The target was a GGDEF domain-containing protein from an unclassified Rhodococcus.

Target sequence: MLVPTILMASLRSSVTAMTARLVDLADTDPLTGLLNRRGLTARVTVMLDQACSFDVSLQACLVDIDHFKSVDDDFGHAIGDDVLVEVAATLHAVAGPDAVVARLGGEEFPVLGLVPSMGGVEGNRTGETRLRKCSPNHCPG

Starting binder: PEEPVIDLVMETLRALKDEGGLSDEEIERYRRRLEEGLAELERRMEEYMRELAREPGSPGAFELMERILQTAAIIAMARAIIRALDRVAARRR

The predicted pose of the binder on its target:
């Protein structure tokens, strides 16, 4: 009895590890390593469930460097890619380990986080789900 | 305060795309201007981060985080362009 159970547990662990690798490849942007649209959608679903279950709010900011990319399209594959990689790394570092950062549409970087929606001491914000577009060229001053 | 650095990034990028267009002196001038703007943005971002850390639950904390992320994106773009200028300079040596 124990031997067949141990073999089945080992097989399940191997399949689980392989499945996780395939999901990573499907859900990430190969240039930046951030989540792509598919990966973001999956994480938003989890975050919304958490928001309902634990009375926290989902907050989102969309960082858009669209203006920069349009200048770069003709010549600067290498420079444009370097910019995207640097932005991705910097946003990931600044947003912190609990935030979700993704890359959409080439030049858009959603940054999402959960914050307490009730009047808690730390992390108390407006307590609402907000989506804002933030562009270095068009941000409100 | 961010717009002058954005403008400079775009100006430098256009100059890099103009083949054979930058002398060694122009490269150094762009590099220096970008580094000066970058230093100011980094200082501002540190101020924003200290302000957020002081009152992370304040009514303005969300706007402050947005400003931090916007500033971080501009800093990242400037750093990437400085690296591109350094590569051009290195190829001429």
């Amino acid at each position: 009895m124990l031997v067949p159970t141990i073999l089945m547990a080992s097989l399940r662990s191997s399949v689980t590890a392989m499945t996780a690798r395939l999901v990573d490849l499907a859900d990430t942007d190969p240039l930046t390593g951030l989540l792509n649209r598919r990966g973001l959608t999956a994480r938003v679903t989890v975050m919304l469930d958490q928001a309902c279950s634990f009375d926290v709010s989902l907050q989102a900011c969309l960082v858009d460097i669209d203006h920069f990319k349009s200048v770069d399209d003709d010549f600067g594959h290498a420079i444009g890619d370097d910019v995207l990689v640097e932005v991705a790394a910097t946003l990931h570092a600044v947003a912190g380990p609990d935030a979700v950062v993704a890359r959409l549409g080439g030049e858009e970087f959603p940054v999402l986080g959960l914050v307490p929606s009730m009047g808690g001491v730390e992390g108390n914000r407006t307590g609402e789900t907000r989506l804002r577009k933030c562009s270095p060229n068009h941000c409100p001053g | 305060p961010e717009e002058p650095v954005i403008d400079l990034v775009m100006e430098t990028l256009r100059a890099l795309k103009d083949e054979g267009g930058l002398s060694d002196e122009e490269i150094e001038r762009y590099r220096r201007r970008l580094e000066e703007g970058l230093a100011e943005l980094e200082r501002r971002m540190e101020e924003y981060m200290r302000e957020l850390a002081r009152e992370p639950g304040s009514p303005g904390a969300f706007e402050l985080m947005e400003r931090i992320l916007q500033t971080a994106a501009i800093i990242a773009m400037a750093r990437a362009i400085i690296r591109a200028l350094d590569r051009v300079a290195a190829r001429r040596r």

Every structure and binding outcome here was computed, and nothing was measured.

## Mutant 1

With Lys17Arg/Leu22Met, predicted affinity held steady. On the binder's first helix, Lys17 had paired with target Asp72; arginine paired with Asp74 instead and stayed against Phe75. One salt bridge for another was plausibly an even trade. Loop residue 22 made no lasting contact either way, and the starting design remained the baseline.

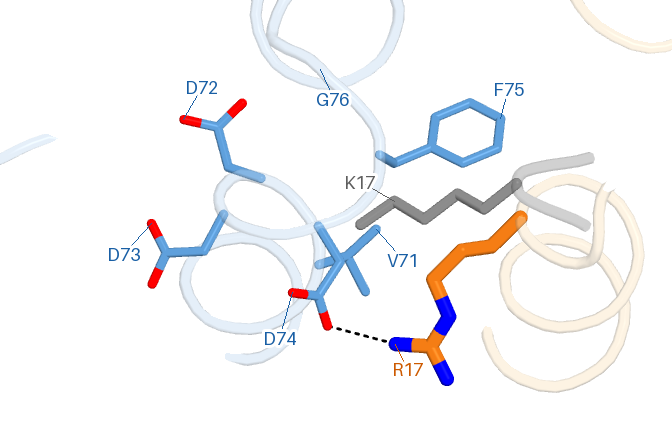
Lys17Arg near target Asp72, Asp74 and Phe75, with the old side chain gray, the new one orange and target residues blue. In every panel, a dashed line is a polar contact in that particular model; the text counts only contacts that most of the models share.

## Mutant 2

Ile6His/Lys17Arg raised predicted affinity. Unlike isoleucine, His6 on the first helix reached target Pro136. Arg17 gave up the salt bridge, hydrogen-bonded to the target's Ser70 backbone and lay against Val71 and Asp72. Binder Met45 and Ala72 also met target Val94. The broader contact may have helped, and both substitutions entered the baseline.

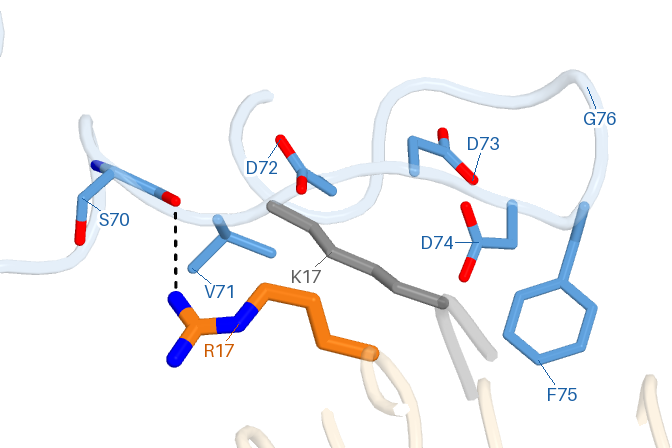
Lys17Arg beside target Ser70, Val71 and Asp72.

## Mutant 3

Computed binding went down sharply with Phe62Leu/Ala73Asn/Met77Val, and no reliable complex emerged. On the binder's third helix, Phe62 had covered target Gln59, Ala60, Arg130 and Arg132, Met77 had rested on Ile65 and Phe68, and Ala73 had grazed a hydrophobic patch. Shrinking two large side chains or putting an amide against that patch could each have been costly.

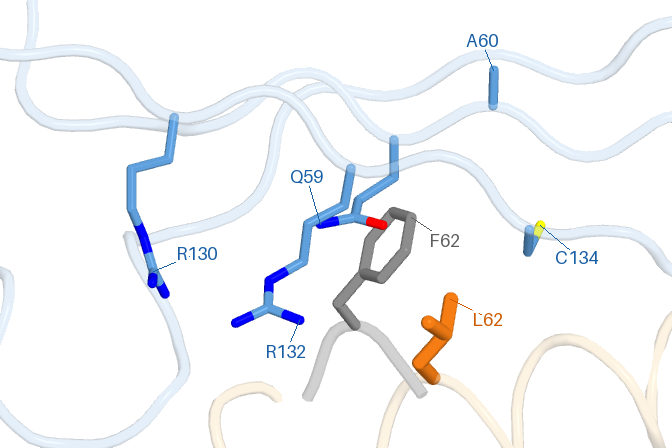
Phe62Leu with target Gln59, Ala60, Arg130 and Arg132.

## Mutant 4

Gly57Tyr/Arg91Leu left computed binding about level. Tyrosine gave a binder loop a new contact with target Pro116, while position 91 on the third helix stayed clear of the target. An added contact evidently did not guarantee a gain, and the baseline stood.

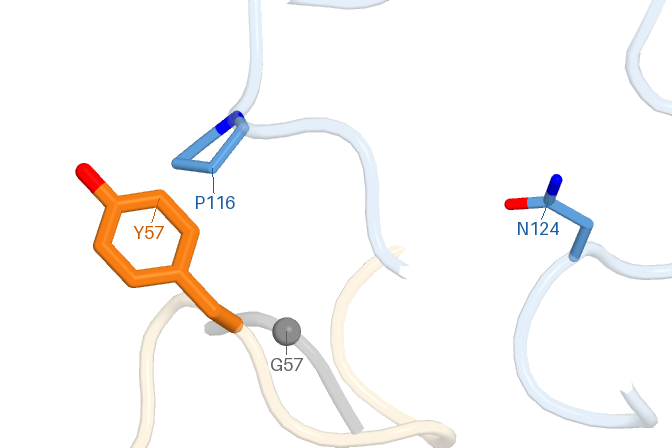
Gly57Tyr near target Pro116 and Asn124.

## Mutant 5

Predicted affinity hardly moved with Leu13Met/Arg91Ala. On the first helix, methionine kept leucine's contacts with target Phe68 and Val71 but lost Ile79, suggesting some latitude among hydrophobic side chains here. Binder position 91 again touched nothing, and neither substitution was kept.

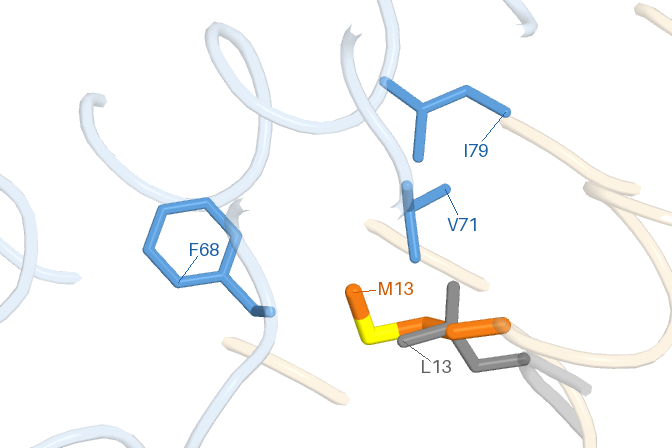
Leu13Met with target Phe68, Val71 and Ile79.

## Mutant 6

With Gln70Ile/Ala73Tyr/Arg79His, predicted affinity fell steeply, and the binder could not be placed with confidence. In the baseline, Gln70 had touched target Cys134 and Arg79 had touched Glu86. Ala73 had faced target Val63, Ile65, Val87 and Leu91, where a tyrosine may not have fitted, although the other substitutions could also have contributed.

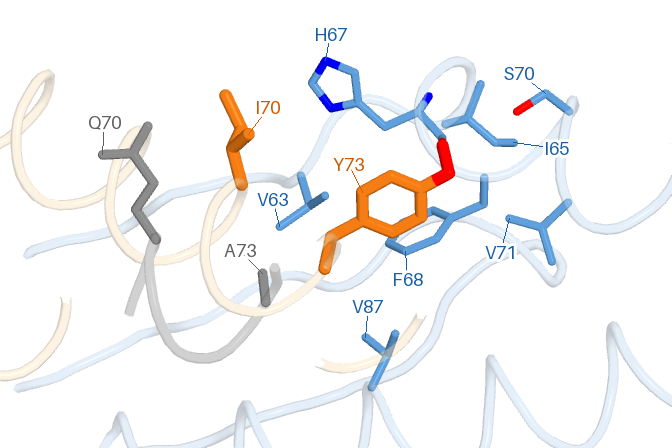
Ala73Tyr and Gln70Ile near target Val63, Ile65 and Val87.

## Mutant 7

Glu2Gln/Ala72Met sent computed binding far down, leaving no dependable pose. Glu2, near the binder's tip, had touched target Cys139, and Ala72 had sat against target Val94. Methionine may have crowded that meeting of helices, but the lost charge at position 2 could not be excluded.

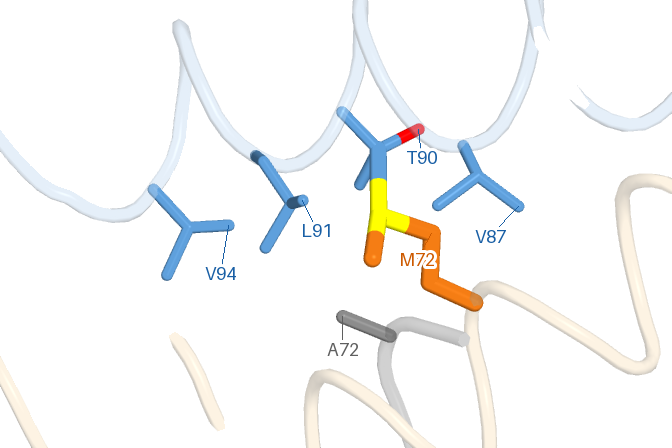
Ala72Met near target Thr90, Leu91 and Val94.

## Mutant 8

A large fall in predicted affinity followed Leu69Lys/Ala76Leu, and the docking became uncertain. Binder Leu69 had nestled among target Cys61, Leu91 and Val111, a poor environment for a charge. Binder Ala76 had fitted against Glu86, Val87 and Thr90, probably with little room to grow.

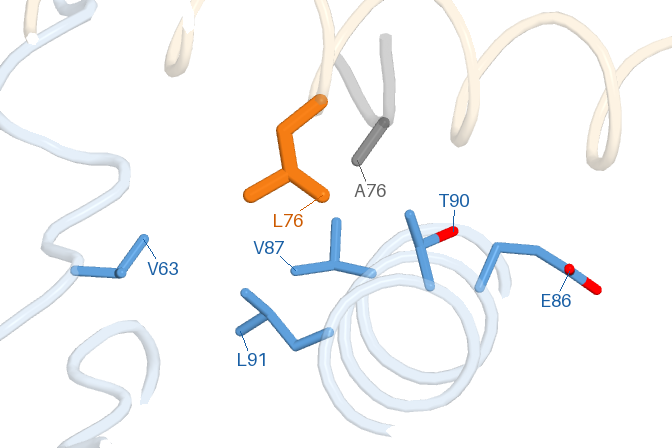
Ala76Leu against target Glu86, Val87 and Thr90.

## Mutant 9

With Glu2Leu/Phe62Asp, computed binding went down heavily. Leu2 lost the contact with target Cys139. Asp62 made a hydrogen bond to target Gln59 in place of the ring's packing across four residues. A small polar group was probably poor compensation for that surface, though both positions lost contacts.

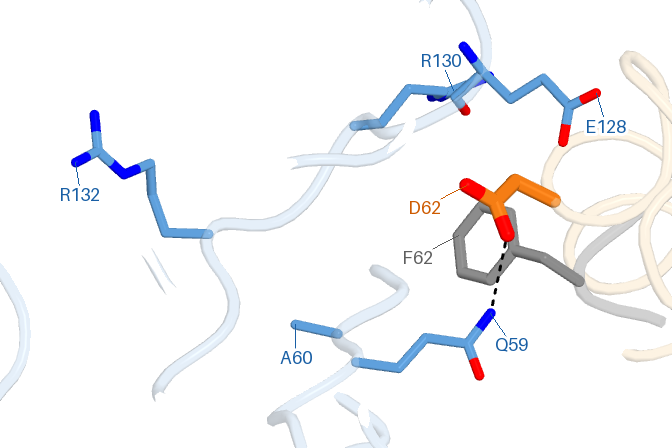
Phe62Asp near target Gln59, Arg130 and Arg132.

## Mutant 10

With Ser58Gly/Ala80Val, computed binding went up. On the third helix, Ala80 had touched only target Val83, whereas valine also reached Asp82 and Glu86. Better filling of that space seemed the likelier cause, despite a few contacts lost elsewhere, since loop position 58 stayed off the target. Both substitutions were carried forward.

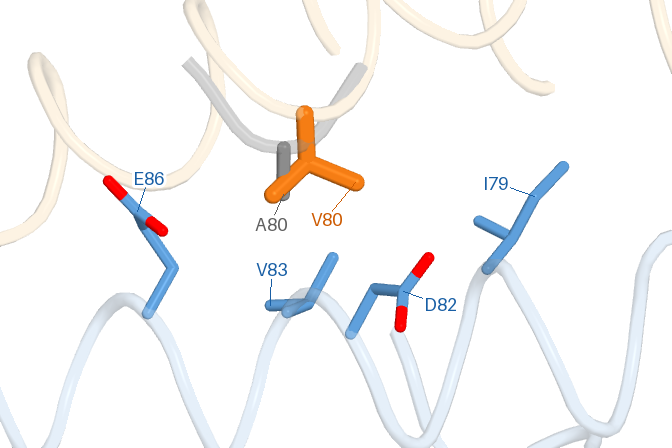
Ala80Val against target Asp82, Val83 and Glu86.

## Mutant 11

Predicted affinity rose with Gly20Ala/Met65Arg/Ile68Arg, and the binder shifted on the target. On the third helix, Arg65 reached target Gln59 and Val115, where methionine had made no stable contact. Arg68 kept isoleucine's packing on target Val94 and added a hydrogen bond to its backbone, while loop position 20 remained free.

Binder Phe62 gained target Val115 and a backbone hydrogen bond with Gln59, although binder Arg87 lost its salt bridge to Asp82. Arginine's long stem and polar tip may have suited this edge of the site. All three substitutions joined the baseline.

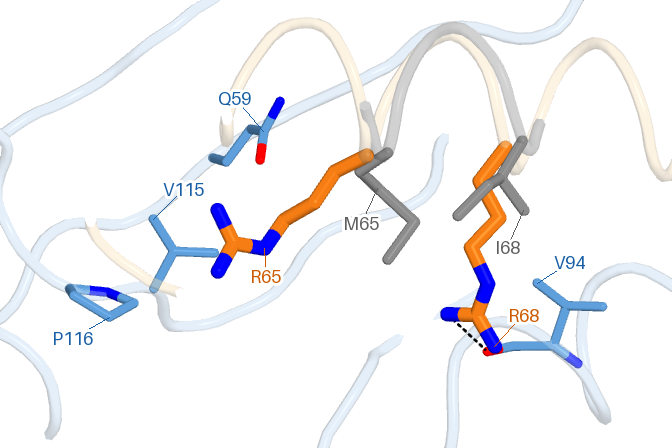
Met65Arg and Ile68Arg with target Gln59, Val94 and Val115.

## Mutant 12

Ala76Leu/Arg83Glu lowered predicted affinity drastically, with no trustworthy complex. Binder Arg83 had formed a salt bridge with target Glu86, so glutamate would have set like charges together. Leucine again replaced the alanine facing Glu86, Val87 and Thr90. Crowding was a reasonable suspect, but Ala76Leu was never tested alone.

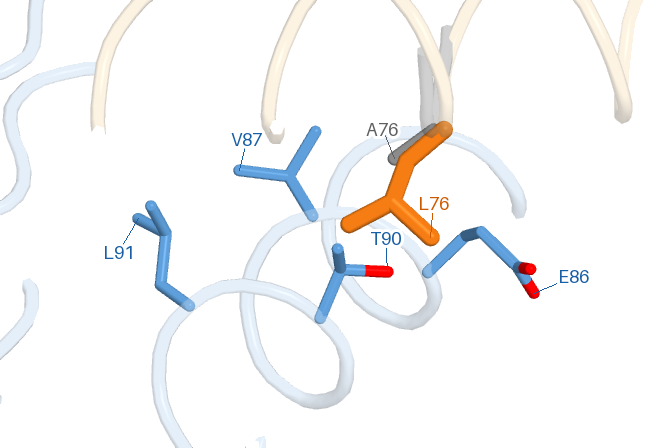
Ala76Leu, overlaid on the baseline pose, near target Glu86, Val87 and Thr90.

## Mutant 13

Computed binding was essentially unchanged by Arg17Tyr/Gln70Glu. In this baseline, Arg17 paired with target Asp74; tyrosine lost the salt bridge but still lay against Asp74 and Phe75. Binder position 70 gave up only a glancing touch on target Val63. The salt bridge appeared dispensable, and the baseline stayed.

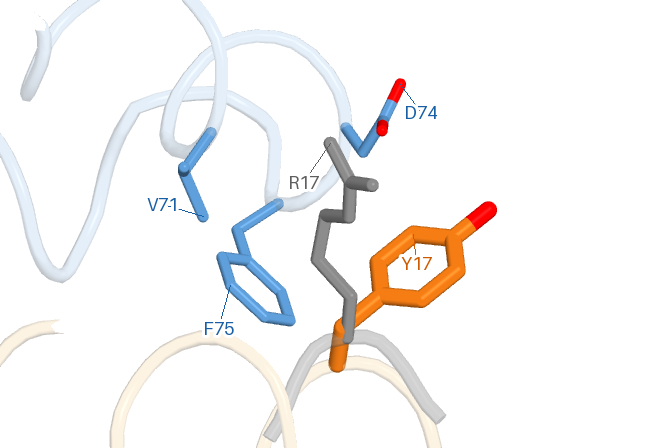
Arg17Tyr beside target Asp74 and Phe75.

## Mutant 14

Arg65Glu/Ala72Pro brought computed binding down. The shorter glutamate only brushed target Gln59 and lost Val115, while binder Phe62 lost its own Val115 contact and its hydrogen bond. Pro72 still met target Val94, but proline lacks a backbone amide hydrogen and may have strained the third helix.

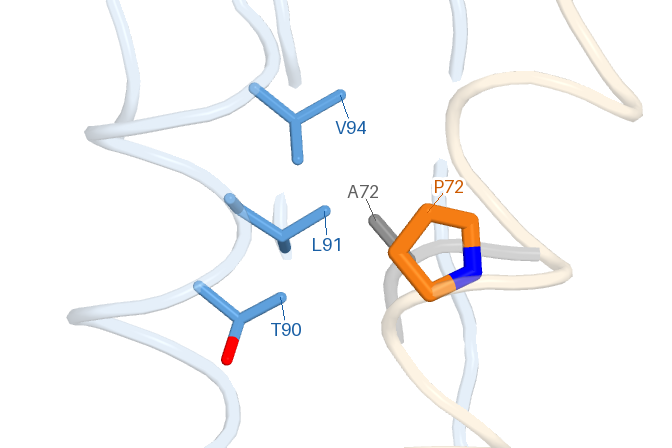
Ala72Pro near target Thr90, Leu91 and Val94.

## Mutant 15

Predicted affinity fell a long way with Glu66Asp/Leu69Lys/Val80Thr, and the pose moved. Asp66 still touched target Cys61, but Lys69 lost Leu91 and Thr80 lost Glu86. New contacts from binder His6 and Gln70 did not make up the difference. As in mutant 8, lysine in a hydrophobic site was a plausible, unisolated cause.

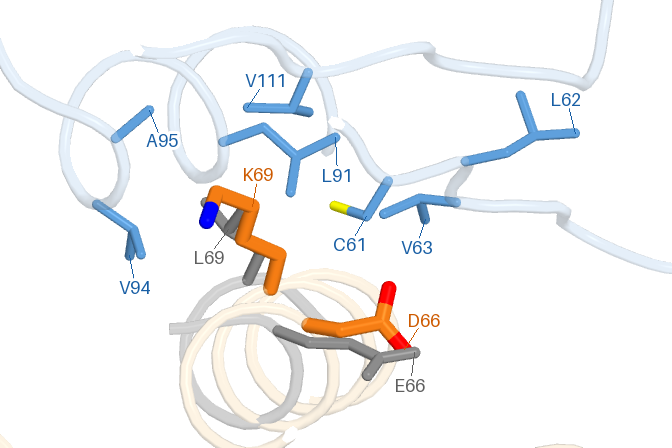
Leu69Lys and Glu66Asp near target Cys61, Leu91 and Val111.

## Mutant 16

Arg17Gly/Pro59Leu made little difference to predicted affinity. Glycine lost the salt bridge to target Asp74 and scarcely reached Phe75. In the binder loop, Leu59 settled onto target Met118, which proline had only skimmed. Either position 17 mattered little or the two changes offset each other, and neither was retained.

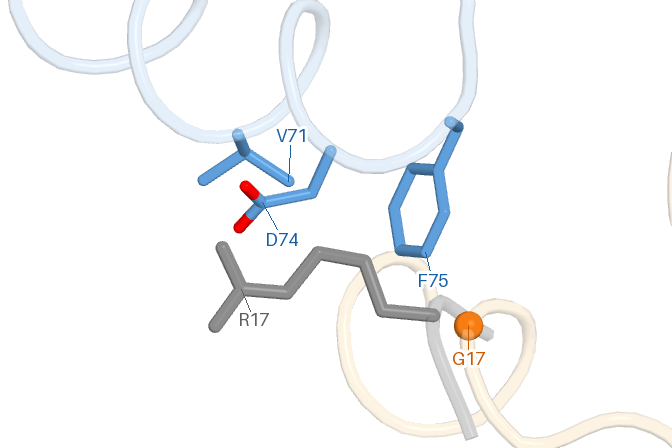
Arg17Gly near target Val71, Asp74 and Phe75.

## What the predictions favored

Mutant 11 was the best design, with a confidently modelled interface and predicted affinity far above the start. It carried Ile6His/Lys17Arg/Gly20Ala/Ser58Gly/Met65Arg/Ile68Arg/Ala80Val.

Final binder: PEEPVHDLVMETLRALRDEAGLSDEEIERYRRRLEEGLAELERRMEEYMRELAREPGGPGAFELRERRLQTAAIIAMARVIIRALDRVAARRR

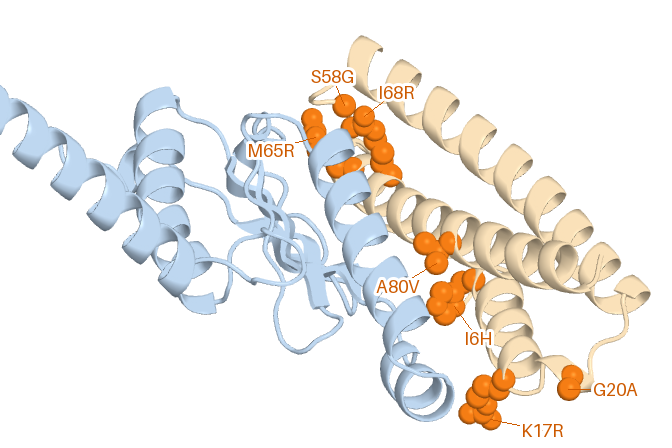
The whole final complex, with the target pale blue, the binder pale orange and side chains that differ from the start as orange spheres.

The binder's third helix carried most of the interface. The predictions favored large hydrophobic side chains there: Phe62 against target Gln59, Val115 and Met118, Leu69 among Cys61, Leu91 and Val111, and Met77 on Ile65 and Phe68. Between them they favored alanines at 72, 73 and 76, with valine at 80 over target Val83.

Arginine suited the margins, with binder position 65 on target Gln59 and Val115, 68 at the Val94 backbone, and 83 paired with Glu86. On the first helix, Met10 and Leu13 covered target Phe68 and Val71, while position 17 accepted varied side chains.

Because substitutions always came in groups, the warnings were inferences. The predictions argued against shrinking binder Phe62, putting a charge at 69, enlarging the three alanines, placing proline within the third helix, or making 65 or 83 acidic.